How does a small protein hold on to a surface that is greasy in the middle and charged around the rim? That was the problem posed by this site on a PilT protein domain protein from Clostridia. Leucine and valine side chains offered surface to bury, while nearby glutamates and arginines needed either water or a polar partner.

The target sequence: MGAAPKVVLDTNVIISALGWNGPERRVYELCMRGQIELCLCPAILEELLRVLEYPKFKFPRSHKAALVQDLLRIATLSEPDTAPDIVKEDPADNHLLACATAAQAQFLLTGDQHLLQLSRYGSTTICTAAVFLNPAPA

The starting design, a 68-residue minibinder: VNMPAVGRMVRRKLRAQVENGEISKRTAIKIMKRILRIQMKLVIDDPEQYSTLQSYLDAAKAEERALQ

Computed backbone of the complex, before any changes:
């Protein structure tokens, strides 16, 4: 009966969940069912919608509104209080780390090697969706 | 999608989060404003008329410049 783990999802994890049947989709489904507490900041939504504008995704406008509705319905909302104290070359990575810190997320799920190389940021563990679902024994 | 109902739900969620001490009132207002901006963009800007080709070309140009 423990509390659901608090998780931030990288934009690309959400996109993978929408397009492919794999560990990202399994995590996304757990978020939708409330078994993972999805933590979300507006910057992540903004980036998600921007990336979905790329023609290769062929993502219809009506699907964007439904996606936003679903995420807002289930997510705990956060926003960094002040300018993020993050030293990174990639602004998208900075937004994810700042959001994880503001939300006090236990996990940040990503496939981005720059983030994965950190392994941890503050109290937040950085890993892939696959590792999250099947972690190594303690 | 009923965007006004989504807005009301978000406002209620943020109010509860403030009451629980999870976020400040100032932070909740900032989040609400950003969410409303996102919602308005989804309603007003029709992506069918926004050139998908133009967005692709812009992204390709940015990648090309990065290679220089």
């Amino acid at each position: 009966m423990g509390a659901a783990p608090k998780v931030v999802l990288d934009t690309n994890v959400i996109i993978s969940a929408l397009g492919w049947n794999g560990p990202e989709r399994r995590v996304y489904e757990l978020c939708m069912r409330g078994q993972i507490e999805l933590c979300l900041c507006p910057a992540i939504l903004e980036e998600l919608l921007r990336v979905l504008e790329y023609p290769k995704f062929k993502f219809p406008r009506s699907h964007k509104a439904a996606l936003v509705q679903d995420l807002l319905r289930i997510a705990t909302l956060s926003e960094p209080d002040t300018a993020p104290d993050i030293v990174k070359e990639d602004p998208a990575d900075n937004h994810l780390l700042a959001c994880a810190t503001a939300a006090q997320a236990q996990f940040l799920l990503t496939g981005d090697q720059h983030l994965l190389q950190l392994s941890r940021y503050g109290s937040t563990t950085i890993c892939t969706a696959a590792v999250f679902l099947n972690p190594a024994p303690a | 999608v009923n965007m006004p109902a989504v807005g009301r739900m978000v406002r209620r969620k943020l109010r509860a989060q403030v009451e629980n001490g999870e976020i400040s009132k100032r932070t909740a207002i900032k989040i609400m404003k950003r969410i409303l901006r996102i919602q308005m963009k989804l309603v007003i800007d029709d992506p069918e008329q926004y050139s998908t080709l133009q967005s692709y070309l812009d992204a390709a140009k940015a990648e090309e410049r990065a290679l220089q």

Every structure and outcome here was computed, with no affinity measurement behind it.

At the outset, the binder's first helix lay along target residues Gln69, Leu72, Arg73 and Leu77. Its second helix ran from the target's Glu79, past Pro42, Leu45 and Glu46, to Leu49 and Val68. Each round made one or more replacements in the incumbent, the best design so far, and was judged against it.

Round one tried I38N, and predicted affinity decreased sharply. The binder's Ile38, in the second helix, had rested against the target's Leu45 and Glu46. With asparagine there, no reliable bound arrangement emerged, so there were no new contacts to inspect. A plausible reading is that a polar amide was a poor substitute for hydrocarbon in this setting. The starting design stayed.

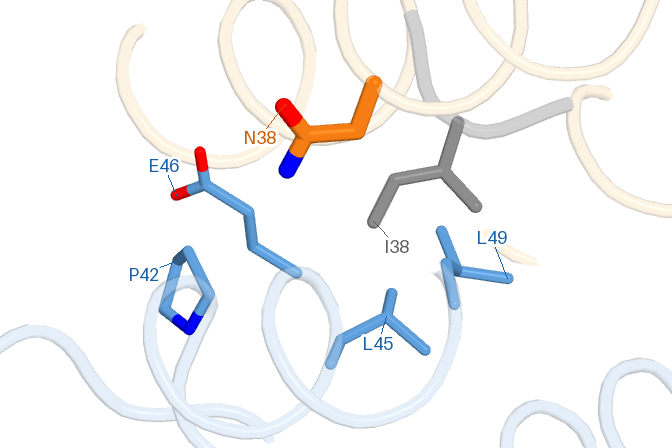
I38N beside target Pro42, Leu45, Glu46 and Leu49, with the old side chain gray, the new one orange and target residues blue. In every panel, a dashed line is a polar contact in that particular model; some don't hold up in repeat predictions, and the text doesn't count them.

In round two, K30Q left predicted binding unchanged. Lys30, on the binder's second helix, had formed a salt bridge with target Glu79, which the neutral glutamine only grazed. Exposed ion pairs often earn little, because water solvates the separate charges so well, and that may have applied here. The replacement was not kept.

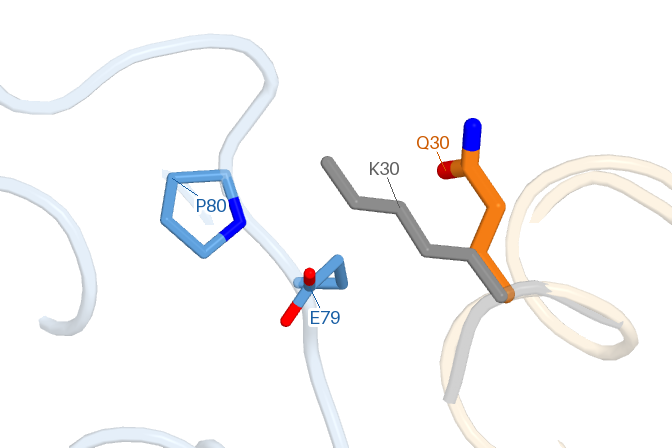
K30Q with target Glu79 and Pro80.

Next came V6D, whose predicted effect was neutral. Val6 in the binder's first helix had leaned on target Gln69. Aspartate hardly reached that residue, and the binder's Val1 also lost its hold on the target. This end of the interface apparently had some slack. The incumbent stood.

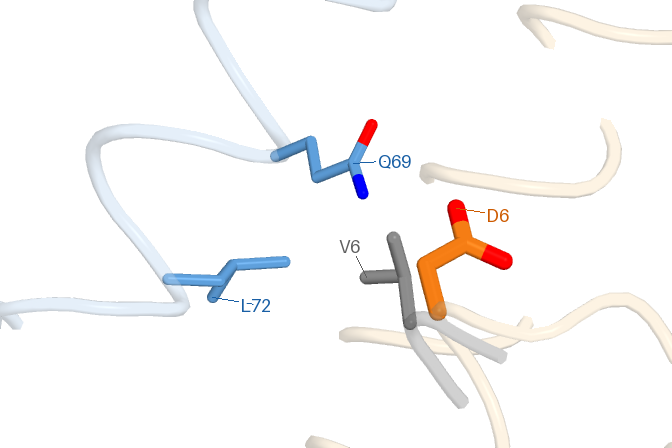
V6D with target Gln69 and Leu72.

Round four combined M9Q, V10Y and R34V, and the modelled interface deteriorated badly. In the binder's first helix, Met9 had covered target Leu72 and Arg73, whereas glutamine found no lasting contact. Tyr10 kept valine's contact with target Leu72 and added Leu77. In the second helix, Val34 met target Leu45 and Glu46 but could not supply arginine's salt bridges to Glu46 and Glu79. The binder shifted, and the blame could not be assigned to any one replacement.

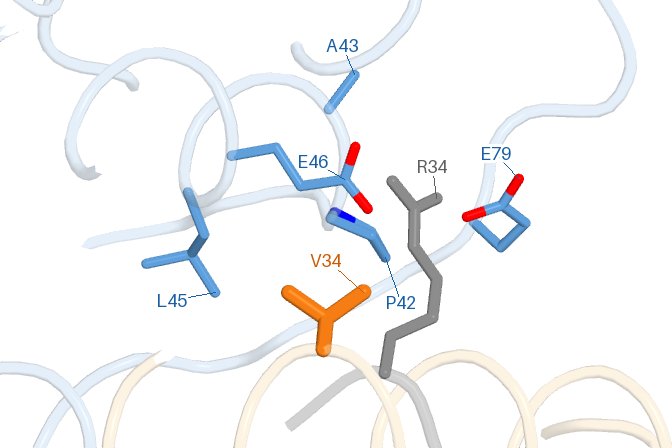
R34V with target Pro42, Ala43, Leu45, Glu46 and Glu79.

I35F, in round five, was predicted to diminish binding greatly. The binder's Ile35, midway along the second helix, had sat against target Pro42 and Leu72. Phenylalanine touched those and also Leu45 and Leu77, while binder Lys30 lost its salt bridge. Why should more contact be worse? The contacts alone did not say, and round two had suggested that bridge was expendable. Perhaps the rigid ring was too bulky for the helix to settle properly.

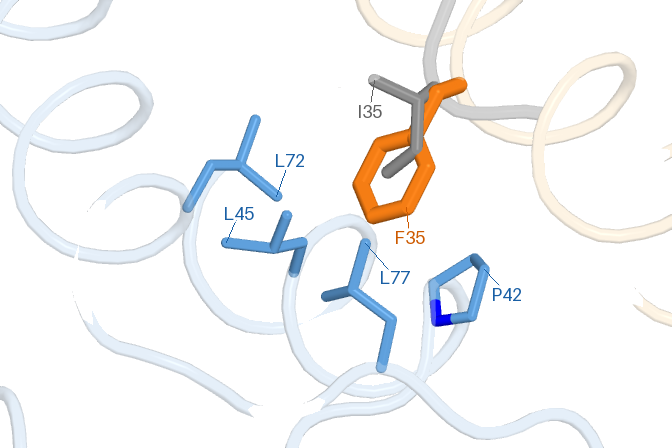
I35F with target Pro42, Leu45, Leu72 and Leu77.

With M32L, R34K and D46H in round six, predicted affinity held level. Binder position 32 made no lasting target contact either way. Lys34 preserved arginine's packing and its salt bridge to target Glu79, though not the one to Glu46. In a binder loop, His46 lay against target Arg61, which aspartate had only brushed. Lysine thus seemed a workable positive charge at position 34, at least in this company. None of these replacements was retained.

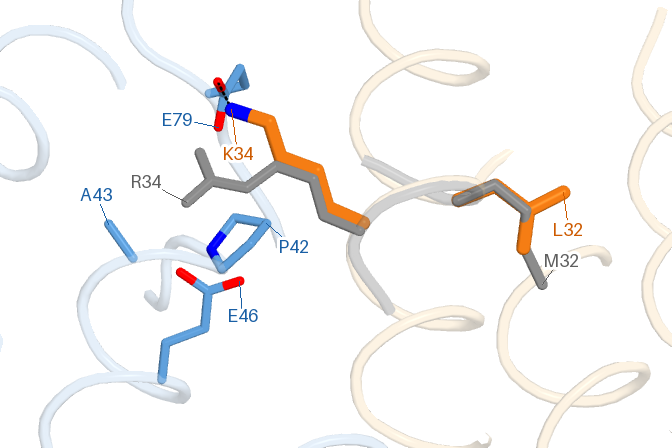
R34K and M32L with target Pro42, Ala43, Glu46 and Glu79.

Round seven brought M9R, V10I and R34M, and the predicted effect was strongly negative. The binder's Arg9 lost methionine's contacts with target Leu72 and Arg73, while Ile10 still reached Leu72 and added Gln69. Met34 lay on target Leu45 and Glu46 with no charge to offer. The binder moved, and its Lys13 and Leu14 came off target Leu77. As in round four, Met9 and the charge at 34 had gone together, so either loss could have mattered.

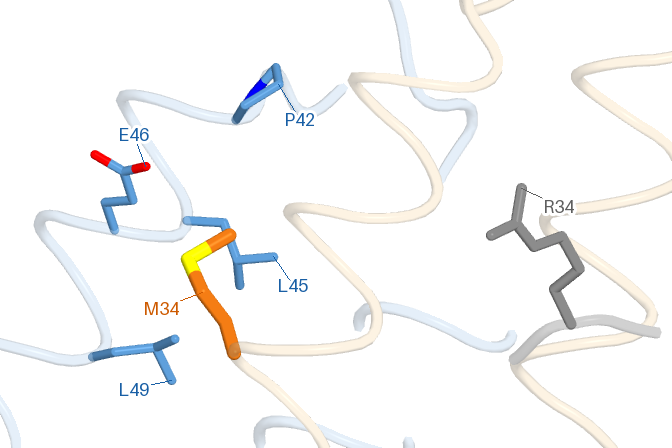
R34M with target Pro42, Leu45, Glu46 and Leu49, the old binder laid onto the new pose.

Round eight tested I35V, and predicted binding was unchanged. The smaller binder residue kept target Leu72 but let go of Pro42, and elsewhere the binder's Gln39 gained a hydrogen bond to target Gln69. Set beside phenylalanine, this suggested that position 35 tolerated a little less bulk far more readily than a lot more. The starting design remained the incumbent.

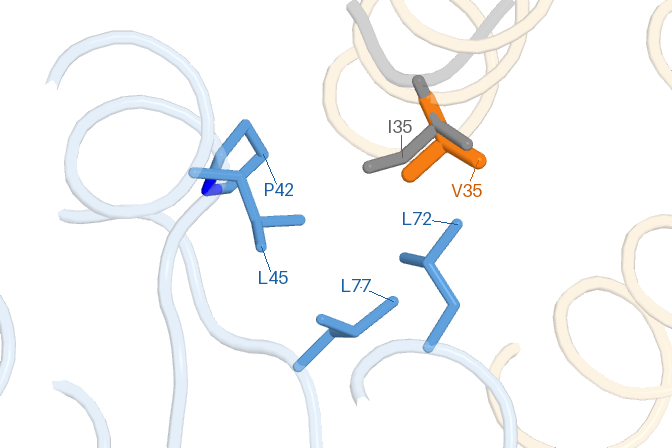
I35V with target Pro42, Leu45, Leu72 and Leu77.

For V1L, L42W and D46Q, in round nine, predicted affinity decreased steeply. At the binder's tip, Leu1 kept target Ala65 but lost valine's contacts with Ala66 and Gln69. Trp42, on the second helix, touched the same target residues as leucine had: Leu49, Lys64, Ala65 and Val68. Binder Gln46 even gained a hydrogen bond to target Arg61. These contacts did not explain so large a loss. Crowding by tryptophan was a possibility, but it was not tested alone.

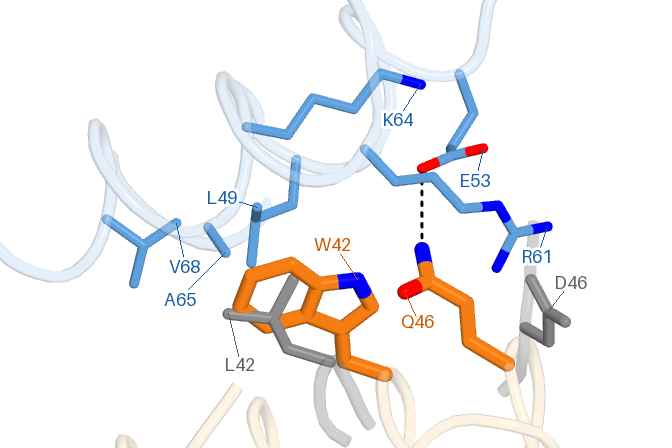
L42W and D46Q with target Leu49, Glu53, Arg61, Lys64, Ala65 and Val68.

Round ten joined L14K, R34V and L42F, and predicted binding was much reduced. Leu14 in the binder's first helix had packed against target Leu77, which lysine scarcely met. Binder Val34 again gave up the salt bridges, and Phe42 lost target Leu49. Each was a credible culprit. Still, removal of the charge at 34 had now accompanied a large loss even with Met9 in place.

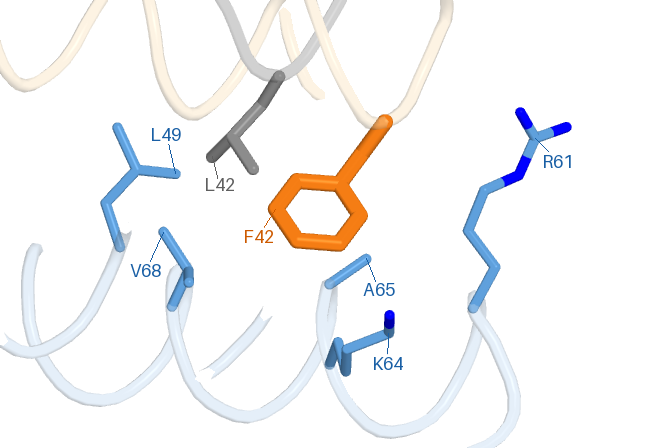
L42F with target Leu49, Arg61, Lys64, Ala65 and Val68.

In round eleven, V1Q, E22Q and I44P together were predicted to boost binding. All lay in binder loops. Gln1 only skimmed target Ser62 and Gln69, making less contact than valine had, and position 22 stayed on the fringe of target Thr76. Pro44, however, settled against target Arg61, where isoleucine had made no lasting contact, and the binder's Asp45 gained a salt bridge to that arginine. Proline may have helped by shaping the loop, though the credit belonged to the set. This became the incumbent.

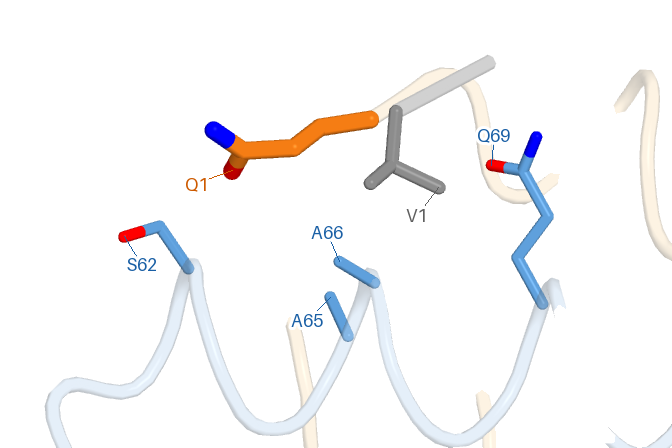
V1Q with target Ser62, Ala65, Ala66 and Gln69.

Round twelve applied M3N, Q17G and I38N, with no appreciable change in predicted affinity. In the binder's first helix, Asn3 lost methionine's contact with target Ala65, and Gly17 lost glutamine's hydrogen bond to the target's Leu77 backbone. The binder shifted, and its Asn38 lay against target Leu49 instead of Leu45 and Glu46. So the replacement that had been so costly in round one was tolerated here, perhaps because the altered binder could sit differently. The set was not adopted.

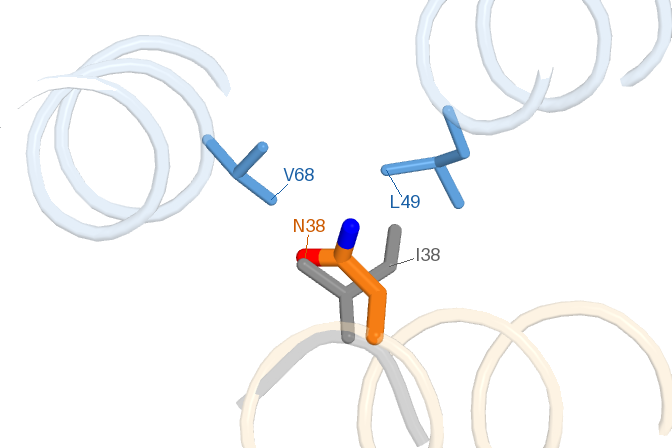
I38N with target Leu49 and Val68, the old binder laid onto the new pose.

Round thirteen made the replacement Q39L, and the modelled interface improved. Gln39, on the binder's second helix, had had no steady partner on the target. Leucine lightly touched target Val68 and Leu72, and binder Gln17 gained contact with target Thr76. Such slight contacts were only a partial explanation, but a nonpolar side chain plausibly suited the edge of this greasy patch better than an amide. Leu39 joined the incumbent.

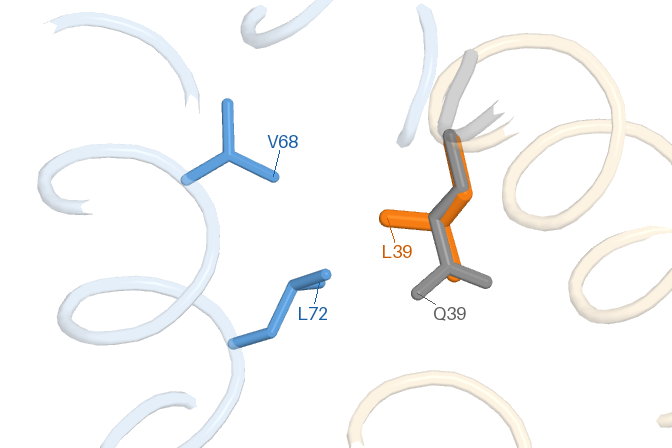
Q39L with target Val68 and Leu72.

K13R, I23F and I31L followed in round fourteen, where predicted binding was severely reduced. The binder's Lys13 had hydrogen-bonded to the target backbone at Arg73 and Ala75; arginine bonded at Leu72 and Ala75 instead. Phe23, in a binder loop, spread over target Pro42, Leu77, Ser78 and Glu79, where isoleucine had just brushed Leu77. Binder residue 31 left target Leu77, Ser78 and Glu79 for Pro42, Leu45 and Glu46. The ring may have displaced it as the binder shifted, but no replacement was isolated.

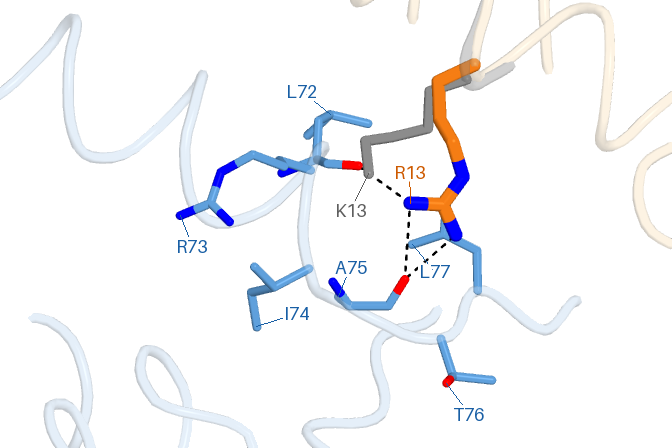
K13R with target Leu72, Arg73, Ile74, Ala75, Thr76 and Leu77, the old binder laid onto the new pose.

The predicted effect of I31V, in round fifteen, was neutral. On the binder's second helix, valine kept isoleucine's contacts with target Leu77 and Glu79 and traded Ser78 for Pro42. As at position 35, a smaller side chain with the same branching seemed sufficient. The incumbent kept Ile31.

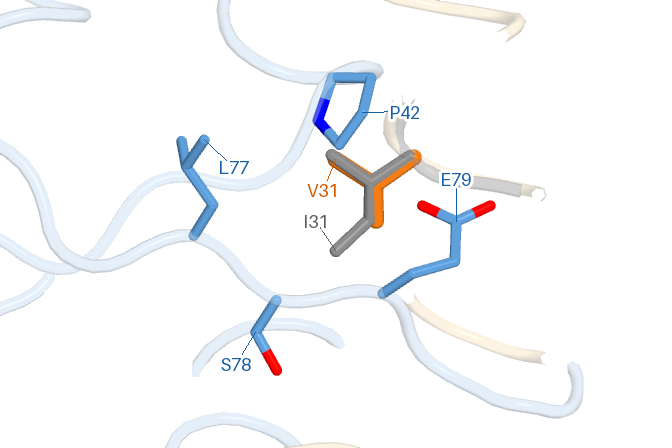
I31V with target Pro42, Leu77, Ser78 and Glu79.

Round sixteen tried P44V, and predicted affinity stayed about the same. Valine in this binder loop made only glancing contact with target Arg61, against which proline had packed. That tempered the reading of round eleven, since neither proline's ring nor its closer contact now appeared essential. Pro44 remained.

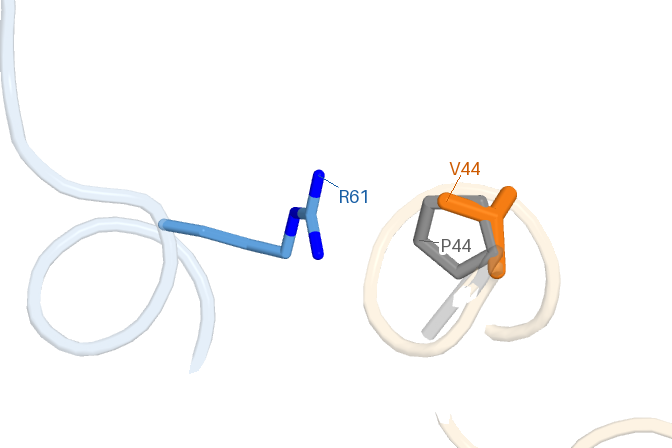
P44V with target Arg61.

In round seventeen, Q1E, I23V and L39V left predicted binding unchanged. In the incumbent, the binder's Gln1 had by now come to hydrogen-bond with the target backbone at Ser62 and Ala66. Glutamate lost those bonds but still lay against Ser62 and Ala65. Binder Val23 and Val39 kept their predecessors' light contacts, with target Leu77 and with Val68 and Leu72 respectively. The incumbent held.

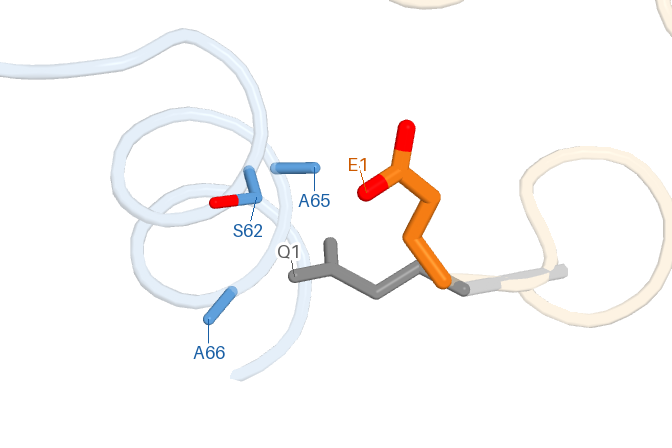
Q1E with target Ser62, Ala65 and Ala66.

The best design overall was therefore the one from round thirteen, carrying V1Q, E22Q, Q39L and I44P. Its predicted binding was greatly improved over the start, and its interface was modelled with confidence.

Its sequence: QNMPAVGRMVRRKLRAQVENGQISKRTAIKIMKRILRILMKLVPDDPEQYSTLQSYLDAAKAEERALQ

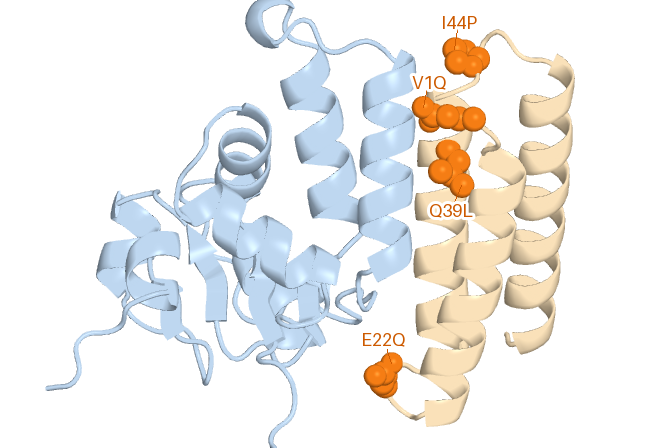
The whole final complex, with the target pale blue, the binder pale orange and side chains that differ from the start as orange spheres.

So what does this target want? The predictions favor a modestly sized aliphatic core: isoleucine or valine at binder positions 31 and 35, facing target Leu77 and Leu72, and leucine, or probably valine, at 39. Isoleucine is the safer choice at 38, although the cost of asparagine depended on context. The best design also keeps Met9, Val10 and Leu14 over target Leu72 and Leu77, Leu42 against target Val68, and Lys13 bonded to the target backbone, but these were changed only in combinations.

At the rim, the predictions favor a positive charge at binder position 34, near target Glu46 and Glu79, and a loop that brings binder Asp45 to target Arg61, though neither was tested alone. Binder positions 1, 6 and 30 look forgiving. The things to avoid are phenylalanine at 35 and, less certainly, a neutral residue at 34 or aromatic bulk at 10, 23 and 42. On this surface, touching more of the target did not reliably mean better predicted binding.